# Mutations in a nanobody designed against a bacterial nucleotidyl transferase domain protein

The target was a polymerase nucleotidyl transferase domain-containing protein from Bacteria.

Target sequence: MKNRYDRFLTDKERKGLQLFSHQLRQLLGDELQEIELFGSKVRGDSDQESDIDILIIVKSKDWRIHEEICGLAADINLDYDCNISPVIYSQEEYGKNRYFRTLFIQYIEREGIPL

Starting nanobody, numbered sequentially along the chain: EVQLQASGGGLVQAGGSLRLSCAASGRTVSLGFRAWFRQAPGKEREFVTAIIGFAGTTSYTDSVKGRFTISRDNAKNTVYLEMNSLKPEDTAVYYCATARYADIDTLRLEENYKYWGQGTQVTVSS

In silico complex, binder last:
Amino acid sequence: MKNRYDRFLTDKERKGLQLFSHQLRQLLGDELQEIELFGSKVRGDSDQESDIDILIIVKSKDWRIHEEICGLAADINLDYDCNISPVIYSQEEYGKNRYFRTLFIQYIEREGIPL
Amino acid sequence: EVQLQASGGGLVQAGGSLRLSCAASGRTVSLGFRAWFRQAPGKEREFVTAIIGFAGTTSYTDSVKGRFTISRDNAKNTVYLEMNSLKPEDTAVYYCATARYADIDTLRLEENYKYWGQGTQVTVSS
């Protein structure tokens, strides 16, 4: 368990995020390459309305995978009163972003916390 | 709401084959856990098999291993049950079901499944 970010999450958010991570690993298996928390919940500048920003890297570029991830997030957001906000890349897309050293990649490499 | 439509049942001789289909419609975005259960006359409904999301991980009850195969067509949002080497004890109403959340260790528990199809009769004659 990554305790560093727990103090910026409510009990419902913590449980929702744990369920999200667990369910996503089962649903995607080897397609799931990386899942990381970033953004205000890592930095500590969040409020109750702040998103729980989650980077998800998957092996394949497949719109059905994107739908599965977003659907799971939507269900958990409803059930746990969360605001999980997935940011989804394929390995190829993420690799191109790293090659070009975009601002987003720089933030992730600095502050991302593996789940 | 999710609606499940099971089809493909019928009468077949022992040793024969059937393919069941379960098409999902409605709100299906987060229904990655798909399963088949069956209920024989006078018996409790029992787990047959399940398939998990894009991982494609499968689970089978022991009595059907090697004879039944579950598969998923993601484009059609349809799950199939290919039944080969059918035996009279496979006679049952077959139900498809789906769950929002489950675990590989609990996917056999029917209480985890929120949405259920009407069922399709499979009858295997001697």
């Amino acid at each position: 368990m990554k305790n560093r970010y727990d103090r910026f999450l409510t009990d419902k958010e913590r449980k929702g995020l744990q369920l999200f991570s667990h369910q996503l690993r089962q649903l995607l298996g080897d397609e799931l390459q990386e899942i990381e928390l970033f953004g205000s919940k890592v930095r500590g500048d969040s409020d109750q309305e702040s998103d729980i920003d989650i980077l998800i890297i998957v092996k394949s570029k497949d719109w059905r995978i994107h739908e599965e991830i977003c659907g799971l997030a939507a269900d958990i957001n409803l059930d746990y009163d969360c605001n999980i906000s997935p940011v989804i890349y394929s390995q190829e897309e993420y690799g191109k972003n790293r090659y070009f050293r975009t601002l987003f990649i720089q933030y992730i490499e600095r502050e991302g916390i593996p789940l | 709401e999710v609606q499940l439509q099971a089809s493909g049942g019928g009468l077949v001789q022992a040793g024969g084959s059937l393919r069941l289909s379960c098409a999902a419609s409605g709100r299906t975005v987060s229904l990655g856990f798909r399963a088949w259960f069956r209920q024989a006359p006078g018996k409790e409904r029992e787990f047959v098999t399940a398939i998990i999301g894009f991982a494609g991980t499968t689970s089978y009850t022991d009595s059907v291993k090697g004879r039944f195969t579950i598969s998923r067509d993601n484009a059609k949002n349809t799950v199939y049950l290919e039944m080969n080497s059918l035996k009279p004890e496979d006679t049952a109403v077959y139900y498809c079901a789906t769950a929002r959340y489950a675990d590989i260790d609990t996917l056999r528990l029917e209480e985890n499944y929120k949405y259920w199809g009407q069922g399709t009769q499979v009858t295997v004659s001697s």

Nothing here was measured: every structure and every effect on binding was a computed prediction.

Round 1. The first mutation was A to V at position 102, in the binder's CDR3. With valine in place, the nanobody was predicted to bind better, and this variant became the working design. The backbone kept its hydrogen bonds to target Q23 and Q26, while the branched side chain now rested against target Q26 and L27, plausibly covering surface that alanine left open. Elsewhere, binder L31 gained contacts with target R64 and E68, although binder F33 left target L27 and binder D103 lost its hydrogen bond to target H22.

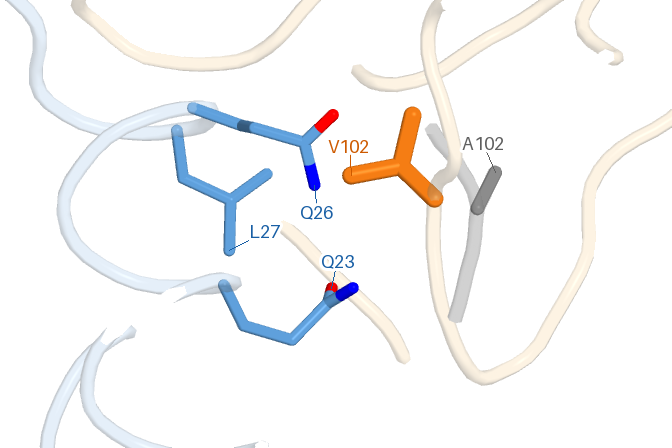
A to V at position 102, with the old side chain in gray, the new one in orange and target Q23, Q26 and L27 in blue. Only one of the repeated predictions is pictured each time, with dashes for its possible hydrogen bonds; the text follows the consensus of the predictions, so the two can differ.

Round 2. The mutation R to Y at position 27, in CDR1, was predicted to lower affinity sharply. The arginine had formed a salt bridge with target D75, whereas the uncharged tyrosine found no lasting partner. Loss of that charge pair probably contributed, as may the loss of the hydrogen bond between binder L31 and target E68.

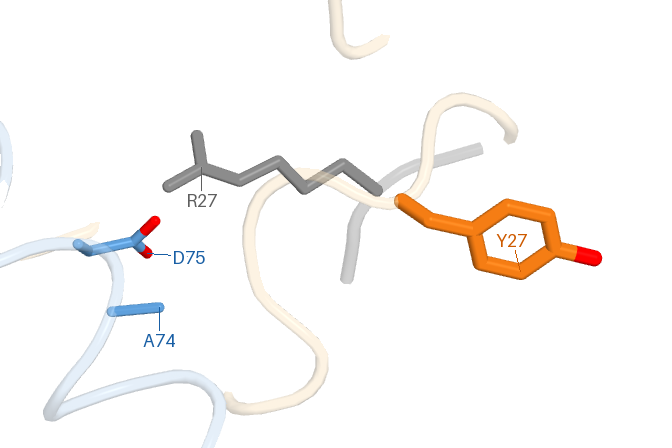
R to Y at position 27, with target A74 and D75.

Round 3. With F to D at position 54, in CDR2, modelled binding fell far behind that of the working design. The backbone hydrogen bond to target L27 survived, but the ring's packing against target D62, R64 and I65 was gone. In its place a carboxylate sat near target E31 and D62, where like charges would be expected to repel.

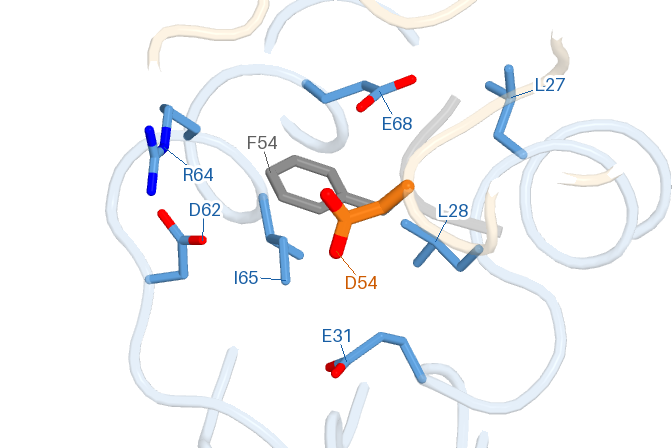
F to D at position 54, with target L27, E31, D62, R64 and I65 among the residues drawn.

Round 4. On mutation of Y to T at position 101, in CDR3, predicted binding went down steeply. The tyrosine had lain against target L19, Q23, L72, D75, I76 and D79, hydrogen-bonding to D79 and the backbone of D75. The variant could not be placed reliably on the target, which suggested that threonine was too short to replace a residue spanning so much of the site.

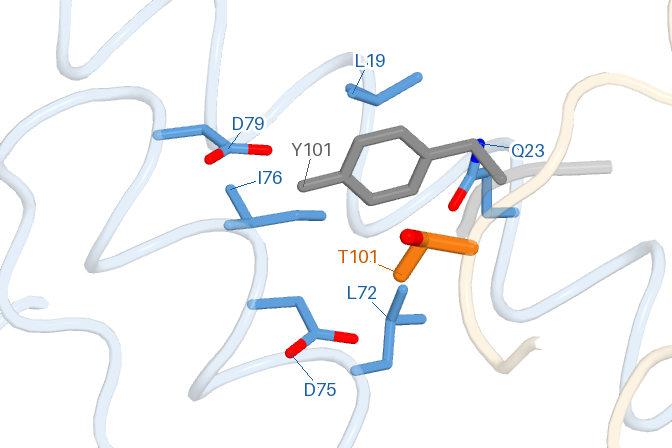
Y to T at position 101, with target L19, Q23, L72, D75, I76 and D79.

Round 5. Carrying F to L at position 54, in CDR2, the nanobody was expected to bind better, and the mutation joined the working design. Leucine kept the backbone hydrogen bond to target L27 and lay against target E31, where phenylalanine had met D62, R64 and I65. Binder L31 also traded target R64 for L27. A smaller nonpolar side chain may have let both loops settle more comfortably, without bringing a negative charge to an acidic patch.

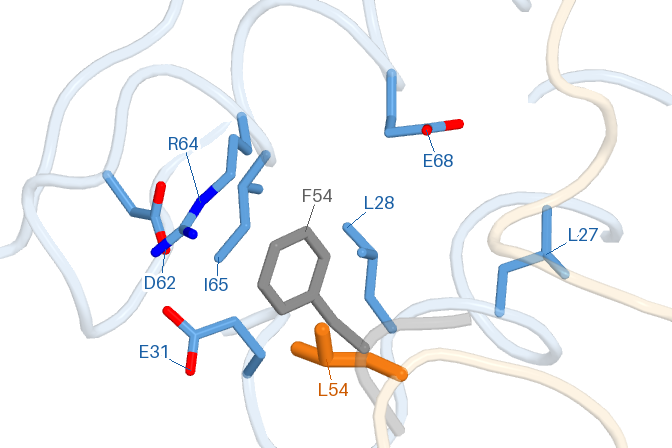
F to L at position 54, with target residues including L27, L28, E31 and I65.

Round 6. The variant with I to Y at position 104, in CDR3, had lower predicted affinity. Tyrosine preserved both the packing and the backbone hydrogen bond with target Q26, and even added a hydrogen bond to that residue's backbone. These local contacts did not explain the decline, though binder L31 did lose touch with target L27.

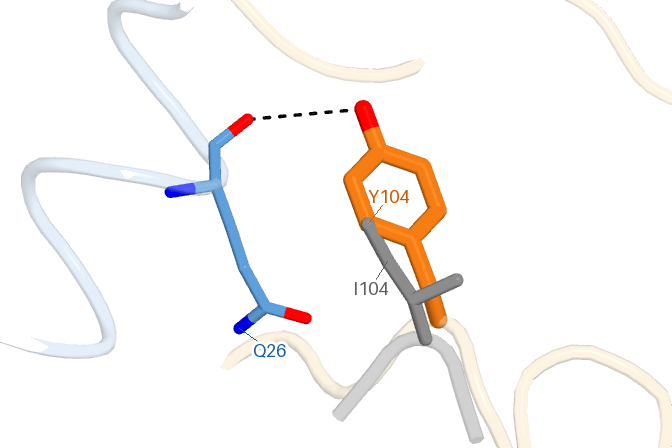
I to Y at position 104, beside target Q26.

Round 7. After G to D at position 53, in CDR2, computed binding trailed the working design by a wide margin. Glycine had only grazed target L27, and aspartate pressed against it. Meanwhile binder L31 lost its packing with target L27 and E68, and binder L54 with target E31. A charged group against a leucine is a poor match, and the added bulk may also have displaced its neighbours.

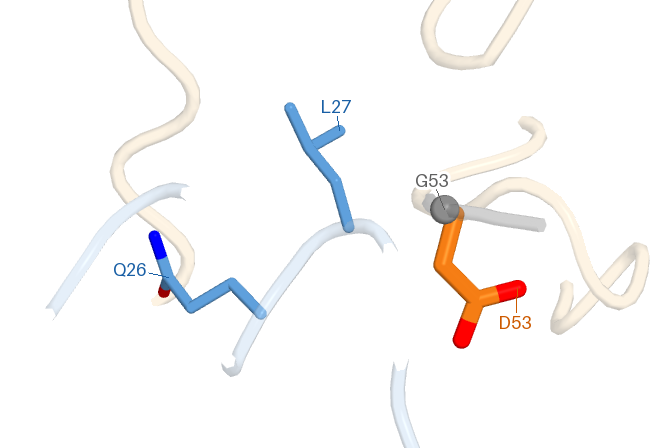
G to D at position 53, with target Q26 and L27.

Round 8. Three mutations came together: R to K at position 27 in CDR1, G to D at position 53 in CDR2, and I to F at position 104 in CDR3. Predicted binding dropped a long way. Lysine, though still positive, did not keep the salt bridge to target D75. Aspartate again met target L27, and phenylalanine touched target Q26 without the former backbone hydrogen bond. The aspartate had been damaging alone, so the cost of the other two could not be judged.

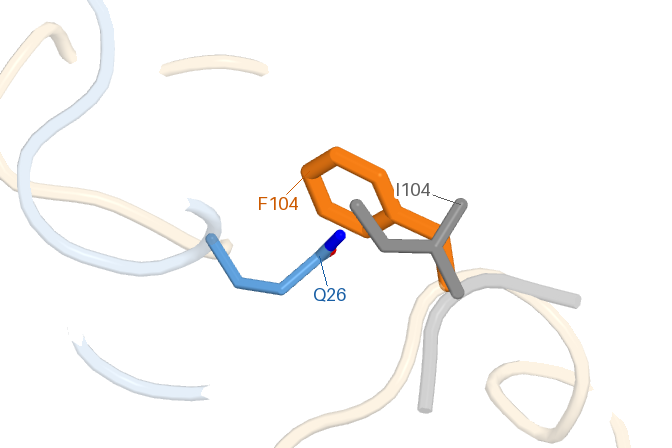
I to F at position 104, beside target Q26.

Round 9. With D to S at position 103, in CDR3, the nanobody was predicted to bind far worse. Aspartate had only brushed target H22 and Q26, and serine made no persistent contact. Binder L54 gained contact with target L28, but binder V102 lost its backbone hydrogen bond to target Q26. So large an effect from so marginal a contact hinted at a role in shaping the loop.

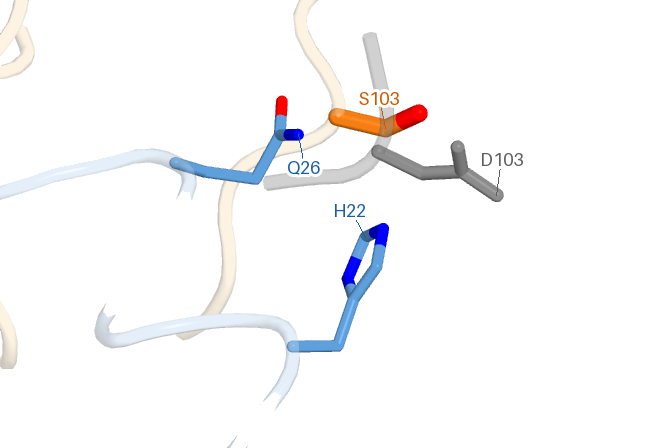
D to S at position 103, with target H22 and Q26.

Round 10. This round combined L to F at position 31 in CDR1 with R to G at position 100 and I to L at position 104 in CDR3. The set was modelled as strongly affinity-lowering. Phenylalanine engaged target R64, I65 and E68 but left L27. Glycine gave up the salt bridge to target D79, leucine lacked the backbone hydrogen bond to target Q26, and binder Y101 lost its hydrogen bonds to the target backbone. Putting a flexible, uncharged residue beside that tyrosine was a plausible cause, but no mutation was isolated.

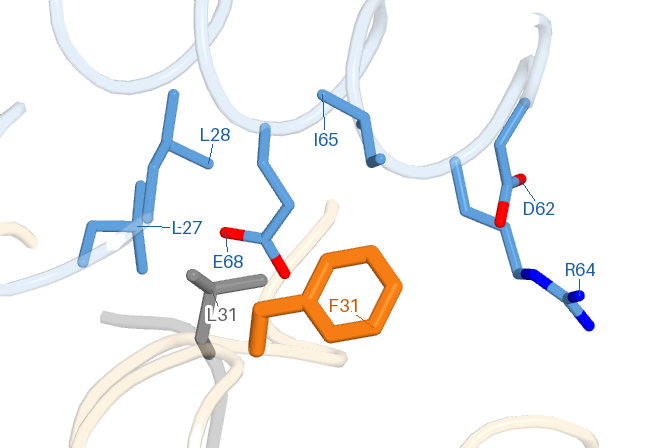
L to F at position 31, with target residues including L27, R64, I65 and E68.

Round 11. For Y to N at position 101, in CDR3, expected binding fell well short of the working design's. No dependable bound arrangement emerged, so the new contacts could not be read. Asparagine can form hydrogen bonds, but it presumably lacked the reach and nonpolar face that tyrosine offered to target L19, L72 and I76.

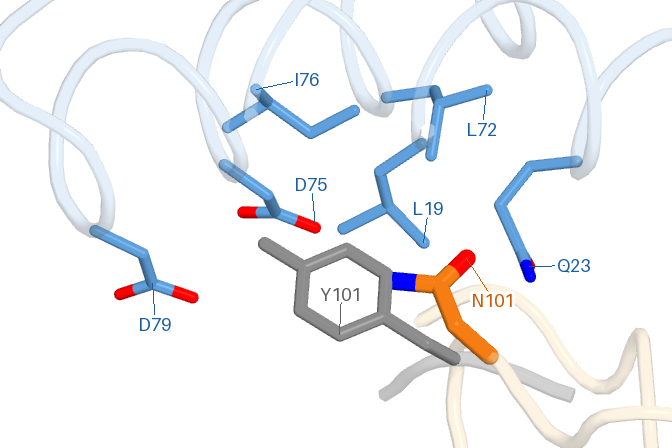
Y to N at position 101, laid onto the earlier design's pose, with target L19, Q23, L72, D75, I76 and D79.

Round 12. With R to T at position 27, in CDR1, computed binding went down. The salt bridge to target D75 disappeared, the nanobody shifted on the target, and binder L54 parted from target E31. Like tyrosine and lysine before it, threonine made no stable contact, consistent with a need for arginine's length and charged tip.

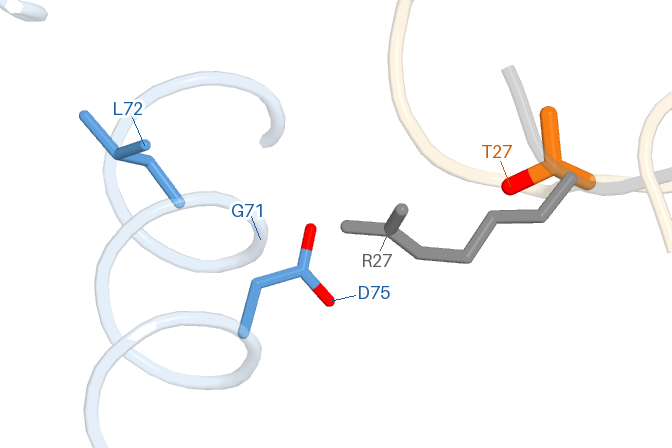
R to T at position 27, with target G71, L72 and D75.

Round 13. Given Y to W at position 101, in CDR3, the nanobody was expected to bind far worse. Its position on the target became uncertain, as it had with the smaller replacements. Tryptophan is bulkier than tyrosine and has no hydroxyl, so the site appeared to depend on tyrosine's particular shape and hydrogen bonding, beyond aromatic character alone.

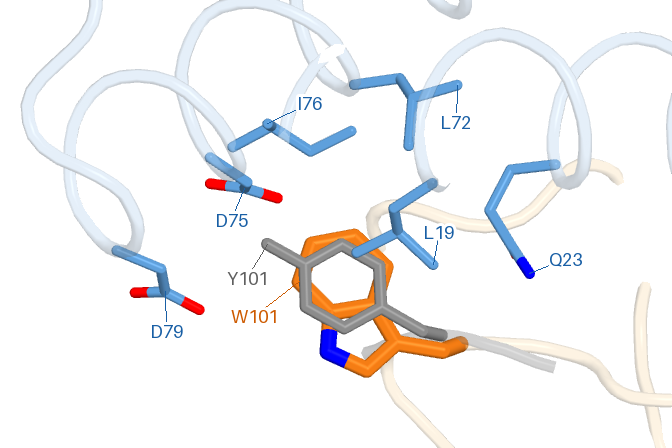
Y to W at position 101, with target L19, Q23, L72, D75, I76 and D79.

Round 14. The mutations were L to P at position 54 in CDR2, with V to A at position 102 and I to P at position 104 in CDR3. Together they greatly reduced predicted affinity, and the complex could not be modelled with confidence. All three original residues had made backbone hydrogen bonds to the target helix bearing Q23, Q26 and L27. Proline has no amide hydrogen and restricts the backbone, which may have disrupted that pairing, while alanine reversed the mutation of round 1. The separate effects remained unresolved.

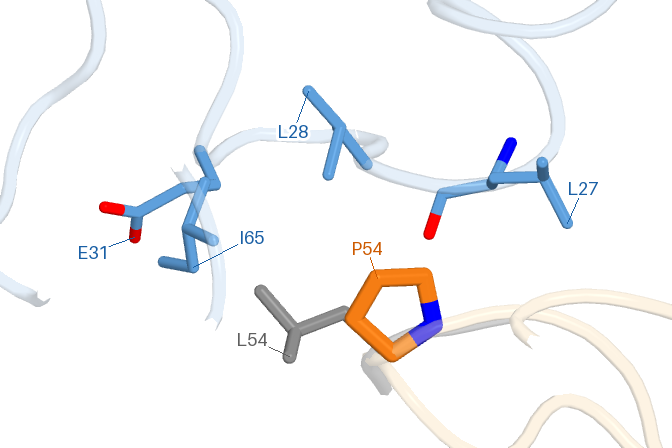
L to P at position 54, laid onto the earlier design's pose, with target L27, L28, E31 and I65.

Round 15. Here L to F at position 31 in CDR1 accompanied R to K at position 100 and D to N at position 103 in CDR3. Predicted binding surpassed that of the working design, and all three were carried forward. Phenylalanine kept leucine's contacts with target L27 and E68, reached target L28, and made a backbone hydrogen bond to E68. Lysine retained the packing against target D75 and the salt bridge to D79, unlike the glycine of round 10, and asparagine only skimmed target Q26. Binder L54 also reached target L28, while binder Y101 lost its packing with target D79 and its hydrogen bond to I76. Fuller coverage of the target leucines may have helped, but no single mutation could be credited.

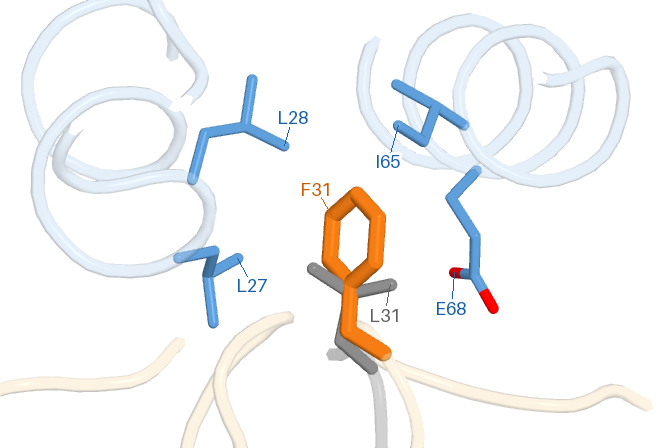
L to F at position 31, with target L27, L28, I65 and E68.

Round 16. After N to S at position 103, in CDR3, modelled binding declined. Asparagine had lightly touched target Q26, and serine lightly touched H22 and Q26, so the contacts offered no explanation. Serine had now fared worse than both aspartate and asparagine, whose similar shapes may better support the loop.

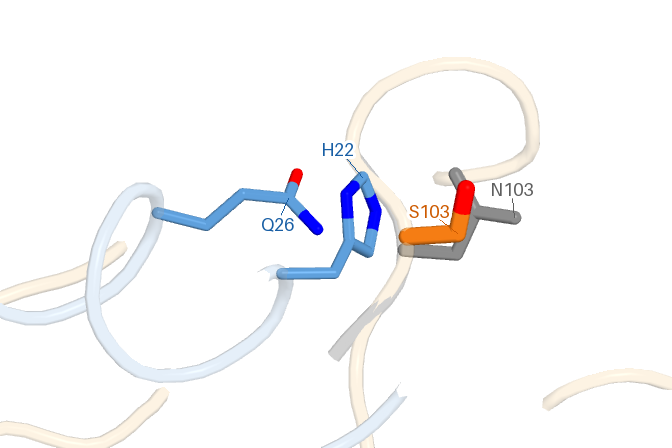
N to S at position 103, with target H22 and Q26.

Round 17. With V to L at position 29, in CDR1, the nanobody was predicted to bind about the same, and the working design kept valine. Valine had made only glancing contact with target E68, and leucine had no consistent partner, as suited a conservative exchange at the edge of the interface.

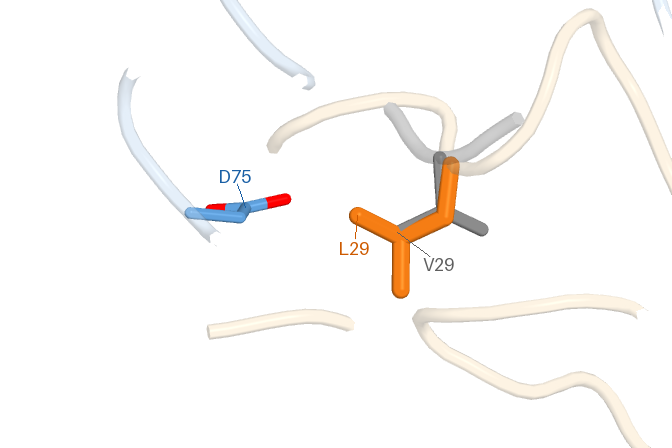
V to L at position 29, with target D75.

The best design overall was that of round 15. It carried L to F at position 31, F to L at position 54, R to K at position 100, A to V at position 102 and D to N at position 103. It was predicted to bind far better than the starting nanobody, with moderate confidence in the modelled interface.

Final sequence: EVQLQASGGGLVQAGGSLRLSCAASGRTVSFGFRAWFRQAPGKEREFVTAIIGLAGTTSYTDSVKGRFTISRDNAKNTVYLEMNSLKPEDTAVYYCATAKYVNIDTLRLEENYKYWGQGTQVTVSS

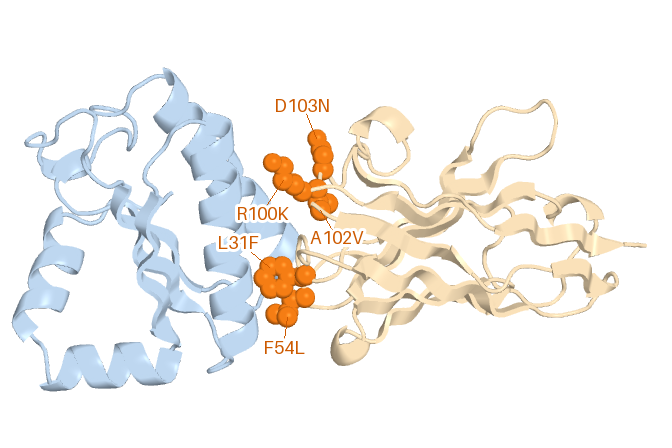
The whole final complex, with the target in pale blue, the binder in pale orange and the side chains that differ from the start as orange spheres.

Against this largely helical site, the predictions favored a binder anchored by tyrosine at position 101, lying among target L19, Q23, L72, D75 and I76 and hydrogen-bonding to D79. They also favored positive partners for the target's aspartates: arginine at binder position 27 for D75, and lysine or arginine at position 100 for D79.

Around target L27 and L28, the preference was for nonpolar side chains of suitable size: valine at binder position 102, leucine at 54, and phenylalanine at 31, the last supported only in combination. Backbone hydrogen bonds from binder positions 54, 102 and 104 tied the loops to target Q23, Q26 and L27. Glycine at binder position 53, isoleucine at 104, and asparagine or aspartate at 103 completed the favored pattern.

The predictions disfavored aspartate at binder positions 53 and 54, serine at 103, tyrosine at 104, and every replacement tried for binder R27 or Y101. Glycine at 100 and proline at 54 or 104 were also suspect, although they were seen only alongside other mutations.